Tuning a minibinder against a GCN5-like N-acetyltransferase from Pseudomonas

The starting design is an 83-residue helical minibinder with a long, aspartate-rich loop. It rests on the target, a Pseudomonas GCN5-like N-acetyltransferase, through its second and third helices and its C-terminal tail. All structures and binding effects described here are computed, and none has been measured.

Target sequence: MDPLIAIQPPASGDAGIVSRILERSIRGGCALDHRNNPCVVEAWLRNKRCDDVSRWLADDALYLRLGWLEGKPVGVALALASGEICLCYVQPESFRRGVGRALMAAMEAILRRQGHHRAMLYSTRTACAFHEHLGYRQTGRPMRLSGLLLVPMDKLLGKSDEVCADGLVKRA

Starting binder: NEEEAKIAALKKKLEKLKRELEEGKIKNPILALVELRKEFLKKFLGIDDDDDDDDDDDDDDDEEMSSSAQELFDEIFSYIIQV

Computed backbone of the complex, before any changes:
């Protein structure tokens, strides 16, 4: 990982920063998907406001991480305890510096430690090539949602290191 | 009919979840919504994300969902965090 990149849980006061990164990333980085249609943009951002992020921070089934580049918060990723990676966004001015890859690696590591053998996500068209480079593959037909086209994708995760938690694996 | 009954049942579950969210009664609200999304996908699109490879038929008829089923799909997904 680039030594100028840090991936860390947000502090309790960081809900506004998280929401702002999401808004800037969607507005400025996802035009292929929303085509600057204000109804589509508003629907996409409706569940990503400061209040929403505060609820995410209080939910112990959600794993939220900030990505820092050169001491500045520039990216956000979120995974569910169910094995889904819900979002991964980097602000447009910080693209192609490895922050997105680092965020996804952090999400995958969390899911692997929780015993998941597979990570799944719904990808925007903007992000399909990014996910493919990380080893994700399309698993079904694209789905239309409120003016967006979402592509279901998954990736097989490696063997979990938690197998030794109980030390015993019973045969049949 | 049978589809209308499926829509009504899922819509009832969604409205119950919405009230419980407002009341603060759900420990993990996003997981609850994801389970409802999984139920919809299984019942209306034949999608089962358990470790099966291809139980679904290879039809490309653009999913013969009614407009009511599509509206419910959009509503359920609008409450879940999406990329």
């Amino acid at each position: 990982m680039d030594p100028l990149i840090a991936i860390q849980p947000p502090a309790s006061g960081d809900a506004g920063i998280v929401s702002r990164i999401l808004e800037r990333s969607i507005r400025g980085g996802c035009a292929l998907d929303h085509r600057n249609n204000p109804c589509v943009v508003e629907a996409w951002l409706r569940n990503k406001r400061c209040d929403d992020v505060s609820r995410w921070l209080a939910d112990d089934a959600l794993y939220l991480r900030l990505g820092w580049l050169e001491g500045k918060p520039v990216g956000v990723a979120l995974a569910l305890a169910s094995g889904e990676i819900c979002l991964c966004y980097v602000q447009p001015e910080s693209f192609r510096r490895g922050v997105g890859r680092a965020l996804m690696a952090a999400m995958e590591a969390i899911l692997r430690r929780q015993g998941h053998h597979r990570a799944m996500l719904y990808s925007t068209r903007t992000a399909c090539a990014f996910h493919e480079h990380l080893g994700y593959r399309q698993t079904g037909r694209p789905m239309r949602l409120s003016g967006l086209l979402l592509v279901p994708m998954d990736k097989l995760l490696g063997k979990s290191d938690e197998v030794c938690a109980d030390g015993l694996v019973k045969r049949a | 009919n049978e589809e209308e009954a499926k829509i009504a049942a899922l819509k009832k579950k969604l409205e119950k979840l919405k009230r419980e969210l407002e009341e603060g009664k759900i420990k993990n609200p996003i997981l609850a919504l994801v389970e409802l999304r999984k139920e919809f996908l299984k019942k209306f699109l034949g999608i089962d994300d358990d470790d099966d490879d291809d139980d679904d038929d290879d039809d490309d008829d653009d999913e013969e969902m009614s407009s009511s089923a599509q509206e419910l799909f959009d509503e359920i997904f609008s409450y879940i965090i999406q990329v």

Just ahead of the binder's second helix, Lys27 forms a salt bridge with the target's Asp60, and Asn28 hydrogen-bonds to the same acidic loop. On that helix, Ile30 and Leu31 make nonpolar contacts, while Arg37 pairs with the target's Glu84. The third helix lays Phe73, Asp74 and Phe77 against the target's Met143 and Leu145. The tail runs past the target's Asn47 and Lys48 and ends with Val83 making a backbone hydrogen bond to the target's Cys86.

Each trial makes one mutation in the binder and is compared with the reference, meaning the best design up to that point.

The first trial is Ile81Pro, in the tail, where the isoleucine sits against the target's Trp56, Leu78, Cys86 and Leu87. With Ile81Pro, the binder is predicted to hold the target far more firmly. Proline keeps only the Trp56 and Leu78 contacts, while the binder's Gln82 gives up a backbone hydrogen bond to the target's Lys48 and settles against its Tyr122. Since proline restricts the backbone, the likely benefit is a tail already shaped for binding. This variant becomes the reference.

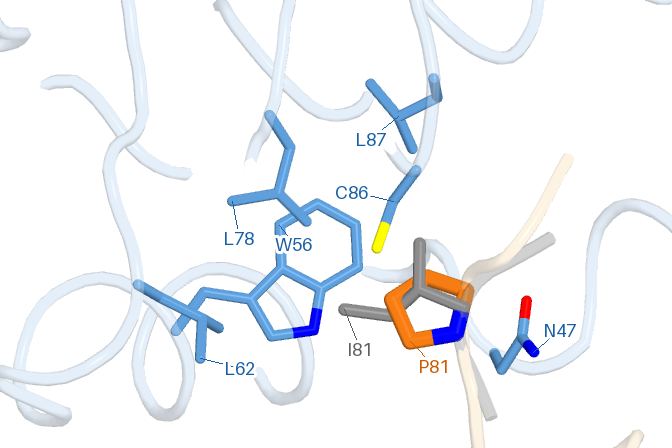
Ile81Pro among the target's Trp56, Leu78, Cys86 and Leu87, with the old side chain in gray, the new one in orange and target residues in blue. Throughout, dashed lines are the polar contacts of just the one model drawn; the text counts only contacts that most of the models share.

Asp62Asn removes a charge from the long loop, at a residue with no steady target contact. The variant is thought to leave the binder just as able to bind. The asparagine only grazes the target's Arg141, so exchanging one small polar group for another seems to offer little. The reference stays.

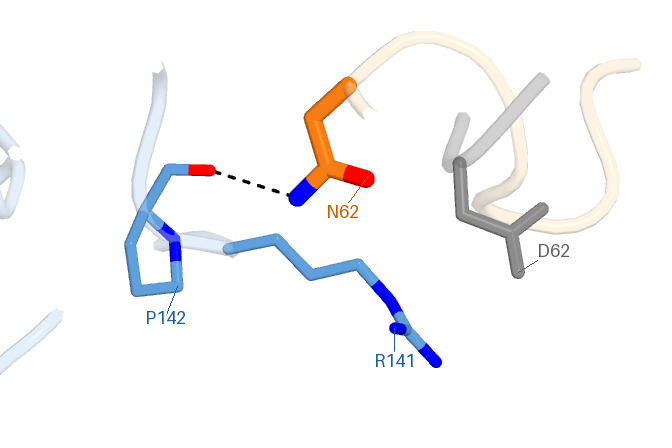
Asp62Asn near the target's Arg141 and Pro142, with the old binder overlaid on the new pose.

Next door, Asp61Lys reverses the charge of a residue that brushes the target's Arg141. Against the reference, this variant about ties on predicted affinity and is not kept. The lysine finds no lasting partner, which suggests that the aspartate's fleeting contact contributes little.

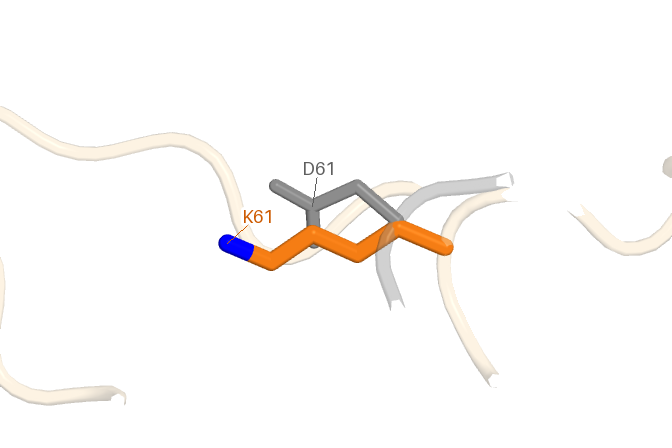
Asp61Lys, with no target residue close enough to be drawn.

Asn28Ser shortens the residue that hydrogen-bonds to the target's Asp59 and Asp60 and leans on its Ala61. After Asn28Ser, the computed affinity is lower. Serine retains the bond to the target's Asp59 but loses the other two partners. A small hydroxyl probably cannot span this loop as the amide does, and a new hydrogen bond from the binder's Gln82 to the target's Glu84 does not make up the difference.

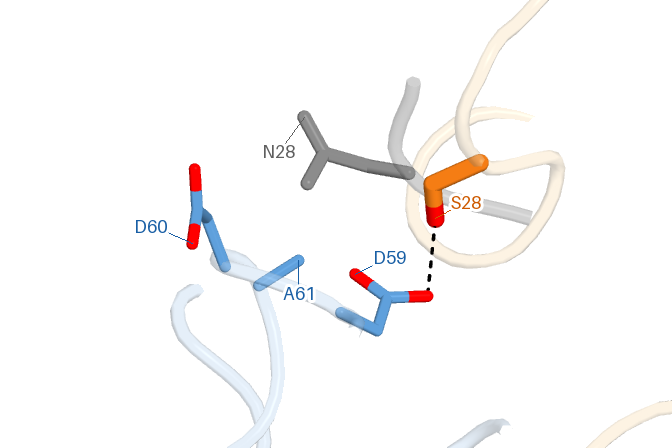
Asn28Ser beside the target's Asp59, Asp60 and Ala61.

Gln82Asn trims a methylene from the tail residue that lies against the target's Tyr122. The prediction marks this mutation as affinity-reducing. Asparagine leaves the tyrosine and hydrogen-bonds to the target's Lys48 instead, while the binder's Asn28 and Ile30 both lose contacts. Glutamine's extra length may let the tail sit well without disturbing the rest of the interface, and it stays in the reference.

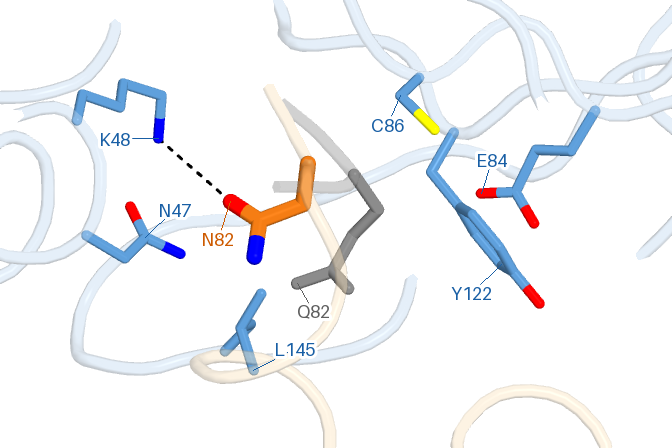
Gln82Asn with the target's Lys48, Glu84, Cys86 and Tyr122.

Asp61Asn neutralizes the loop residue that lightly touches the target's Arg141. With Asp61Asn, the binder is expected to hold the target about as firmly as before. Like lysine, asparagine makes no steady contact here. Negative, positive and neutral side chains all fare alike, so charge at this position appears unimportant, and the reference is unchanged.

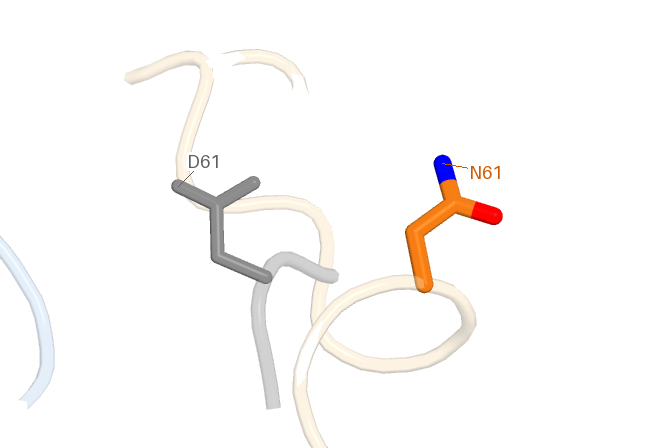
Asp61Asn, with the old binder overlaid on the new pose and no target residue near enough to show.

Ile80Gln puts a polar side chain at the start of the tail, where the isoleucine's contact is a backbone hydrogen bond to the target's Asn47. The variant is predicted to leave the binder much less able to bind. That bond survives, though the binder's Gln82 comes off the target's Tyr122. The contacts do not explain so large a loss; perhaps the branched, nonpolar isoleucine helps position the tail.

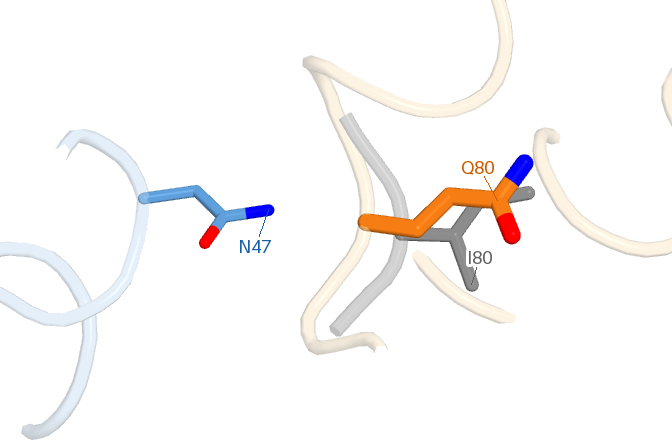
Ile80Gln next to the target's Asn47.

Pro81Gly removes the ring that rests on the target's Trp56 and Leu78. Against the reference, this variant loses heavily on modelled affinity. Glycine scarcely reaches the target's Cys86, and the damage spreads along the tail: Gln82 leaves the target's Tyr122, and Val83 loses its contacts with the target's Trp44 and Lys48. Glycine probably gives up both nonpolar packing and backbone restraint.

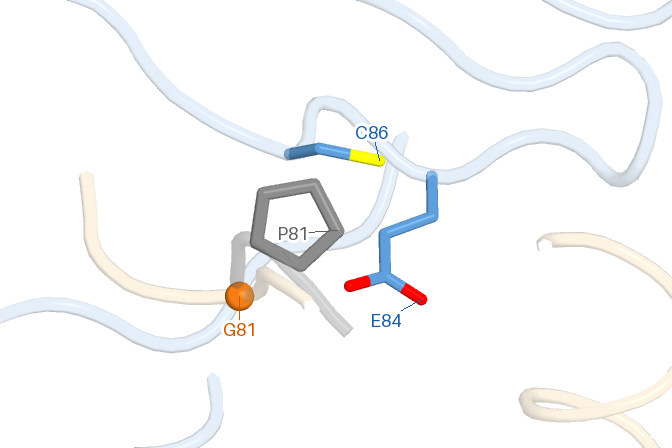
Pro81Gly near the target's Glu84 and Cys86, with the old binder overlaid on the new pose.

Asp74Phe changes a third-helix residue that touches the target's Leu145 and hydrogen-bonds to the backbone of its Ser146. After Asp74Phe, the predicted affinity is far lower. The ring reaches the target's Arg46, Leu145 and Ser146, but the hydrogen bond is gone, and the binder's Ile30 and Val83 lose contact with the target's Leu80 and Thr124, respectively. A bulky nonpolar group here may nudge the whole binder out of position.

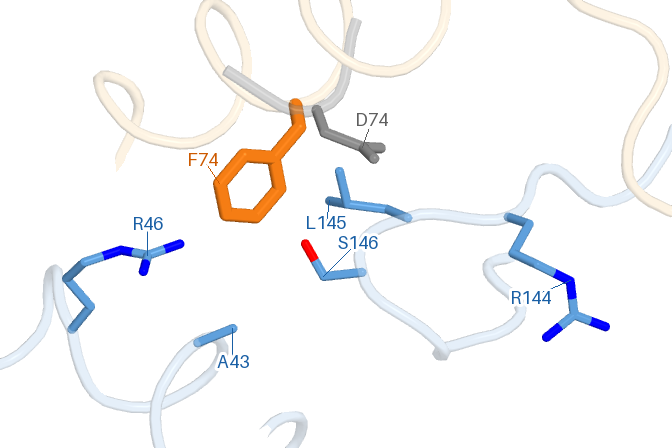
Asp74Phe beside the target's Arg46, Leu145 and Ser146.

Asn28Lys places a positive charge where asparagine hydrogen-bonds to the target's Asp59 and Asp60. The computed verdict on this mutation is affinity-reducing. Despite the complementary charge, lysine only skims the target's Asp60 and Ala61 and makes neither hydrogen bond. Taken with the serine result, this suggests that the site depends on asparagine's particular reach and geometry, so asparagine stays.

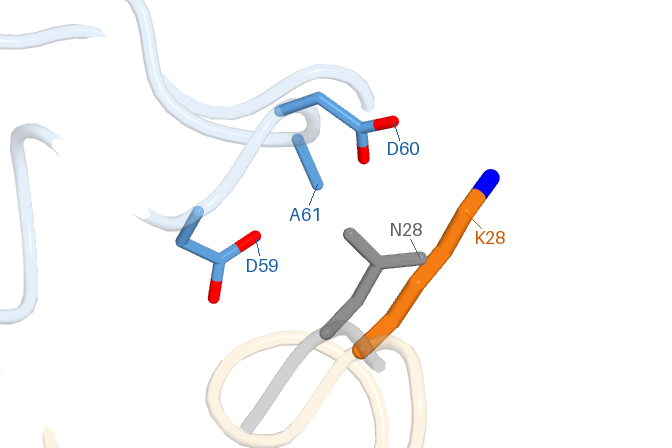
Asn28Lys at the target's Asp59, Asp60 and Ala61.

Asp74Ser puts a smaller polar residue in place of the aspartate that meets the target's Leu145 and Ser146. With Asp74Ser, the binder is modelled as holding the target about as firmly. Serine makes only glancing contact with Leu145 and has no bond to Ser146. That hydrogen bond therefore looks dispensable, and its loss is unlikely to explain the phenylalanine result. The reference keeps its aspartate.

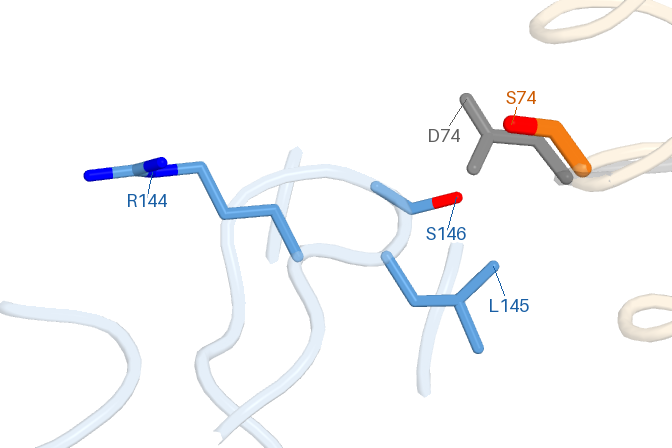
Asp74Ser near the target's Arg144, Leu145 and Ser146.

Pro81Tyr brings a large aromatic side chain to the position that packs against the target's Trp56 and Leu78. The variant is expected to leave the binder far less able to bind. Tyrosine abandons both residues, lying against the target's Leu145 and making a backbone hydrogen bond to its Asn47. The binder's Gln82 and Val83 lose the same contacts as with glycine, which supports the idea that proline's compact ring organizes the tail.

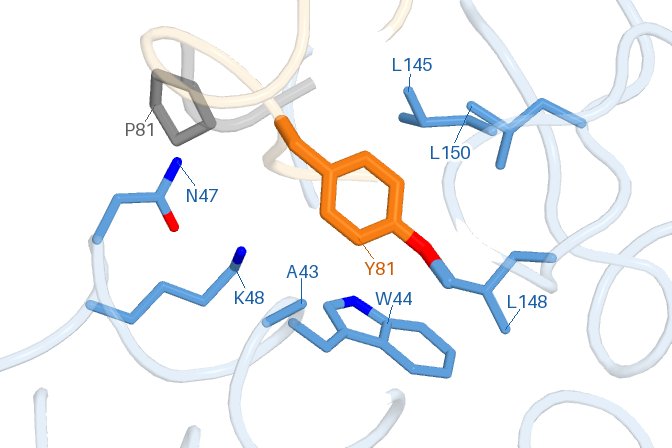
Pro81Tyr among the target's Trp44, Asn47, Lys48 and Leu145.

Asp74Leu swaps the aspartate by the target's Leu145 and Ser146 for an aliphatic residue. Against the reference, it loses by a wide margin on predicted affinity. Leucine does pack against Leu145, but the binder's Ile30 again comes off the target's Leu80, and Gln82 leaves the target's Tyr122. With serine tolerated and both larger hydrophobes penalized, this position seems to need something small and polar.

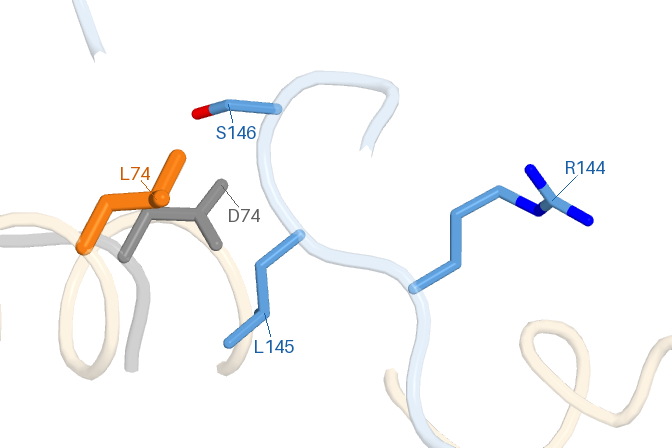
Asp74Leu alongside the target's Arg144, Leu145 and Ser146.

Val34Leu enlarges a second-helix residue that only just reaches the target's Leu80. After Val34Leu, the computed affinity is much lower. Leucine makes fuller contact with Leu80, while the binder's Asn28 slips off the target's Ala61. These small changes hardly account for the drop, though the longer side chain may hold the helix away from the surface. Valine is retained.

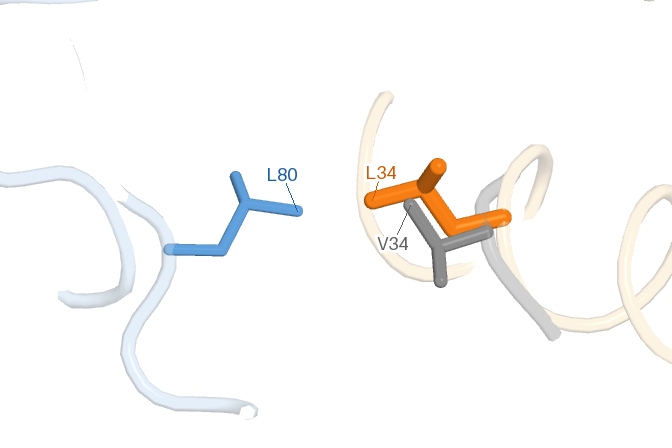
Val34Leu facing the target's Leu80.

One turn earlier, Ile30Phe replaces the residue packed against the target's Leu62 and Leu80. The prediction classes this mutation as roughly affinity-neutral. The ring keeps Leu62 and extends to the target's Arg55, Trp56 and Asp59, while the binder's Leu31 and Val34 cover the target's Leu80. There is apparently room for an aromatic group, but the rearrangement looks like an even trade, and the reference stands.

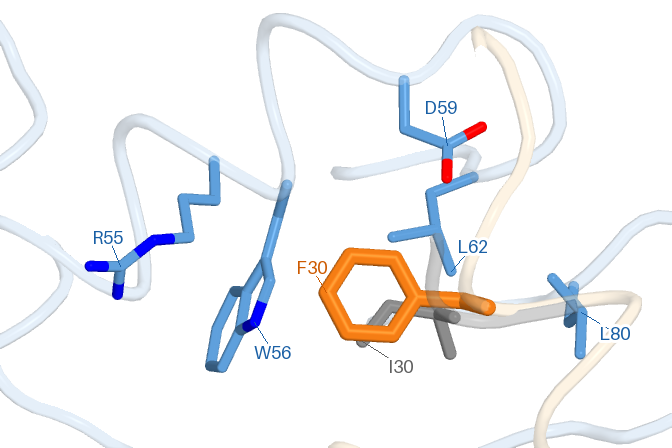
Ile30Phe with the target's Arg55, Trp56, Asp59, Leu62 and Leu80.

Asp62Val puts a branched, nonpolar residue in the long loop, where the aspartate has no stable partner. With Asp62Val, the binder is predicted to hold the target more firmly. Valine packs against the target's Pro142, Arg144 and Leu149. Nearby, the binder's Asp59 gains a backbone hydrogen bond to the target's Gln138, and its Asp61 and Glu63 settle on the target's Arg141. Asparagine brought no such benefit, so a nonpolar anchor is probably what draws the loop in. This becomes the reference.

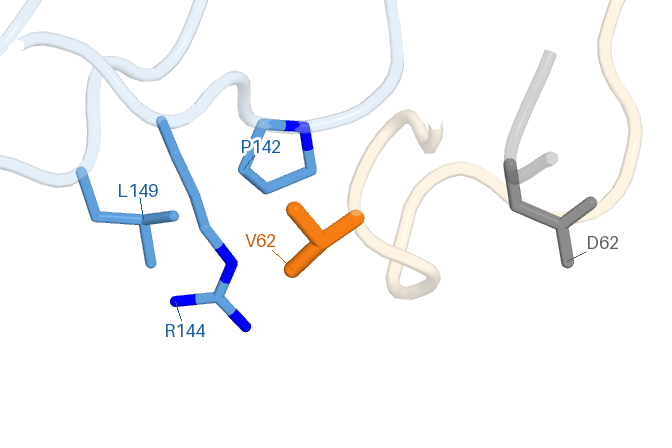
Asp62Val by the target's Pro142, Arg144 and Leu149, with the old binder overlaid on the new pose.

Glu63Ile changes the next residue, which now lies against the target's Arg141 and Met143 and shares a backbone hydrogen bond with its Pro142. The variant is thought to leave the binder about equally able to bind. Isoleucine preserves all of these contacts, and the binder's Asp61 and Val62 add backbone bonds to Arg141. The main chain may matter more than the side chain here, and the mutation is not adopted.

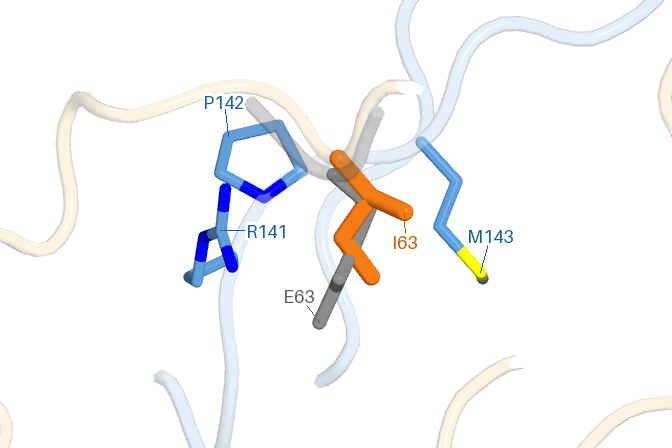
Glu63Ile against the target's Arg141, Pro142 and Met143.

Asp60Thr alters a binder loop residue that just grazes the target's Pro142. Against the reference, this variant roughly ties on predicted affinity. Threonine makes no persistent contact, and the binder's Asp61 lifts off the target's Arg141 at no apparent cost. This part of the loop seems peripheral, and the reference is unchanged.

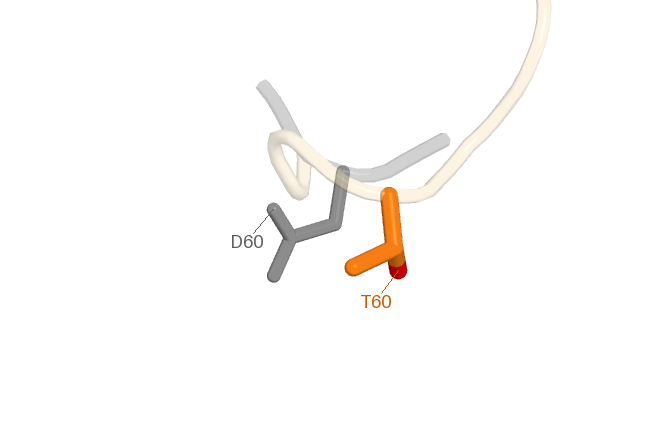
Asp60Thr, with no target residue within drawing range.

The best design overall is Ile81Pro + Asp62Val. Its predicted binding is far better than that of the starting design, and its interface is modelled with confidence.

Final binder: NEEEAKIAALKKKLEKLKRELEEGKIKNPILALVELRKEFLKKFLGIDDDDDDDDDDDDDDVEEMSSSAQELFDEIFSYIPQV

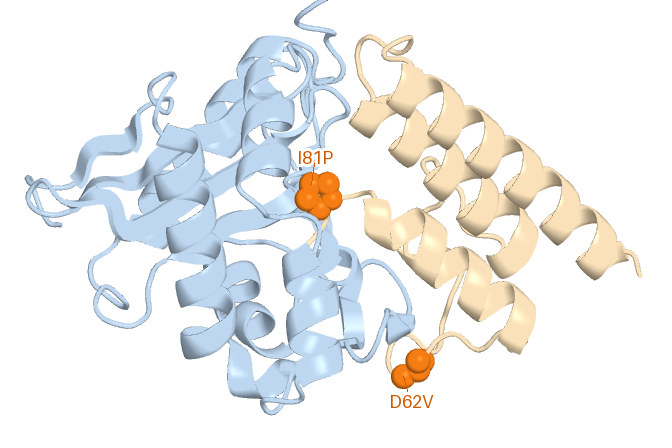
The whole final complex, with the target in pale blue, the binder in pale orange and the Ile81Pro + Asp62Val side chains as orange spheres.

For this target, the predictions favor a well-shaped binder tail: isoleucine at 80, a compact, rigid proline at 81 against the target's Trp56 and Leu78, and glutamine at 82 on its Tyr122. They also favor asparagine at binder position 28 for the target's Asp59 and Asp60, and a small nonpolar anchor such as valine at 62 for the patch formed by the target's Pro142, Arg144 and Leu149. The binder's Lys27 and Arg37 salt bridges and its Phe73, Phe77 and Val83 packing also carry the modelled interface, though none is tested by mutation.

Binder position 30 accepts isoleucine or phenylalanine, and positions 60, 61 and 63 tolerate the replacements tried. The predictions argue against bulky hydrophobes at 74, where aspartate or serine serves, against leucine at 34 or glutamine at 80, and against glycine or tyrosine at 81. They also disfavor shortening Gln82 to asparagine, or trading Asn28 for serine or lysine. Extra contact or a matching charge at one position is not enough: the favored side chains are those that appear to fit while leaving the rest of the interface seated.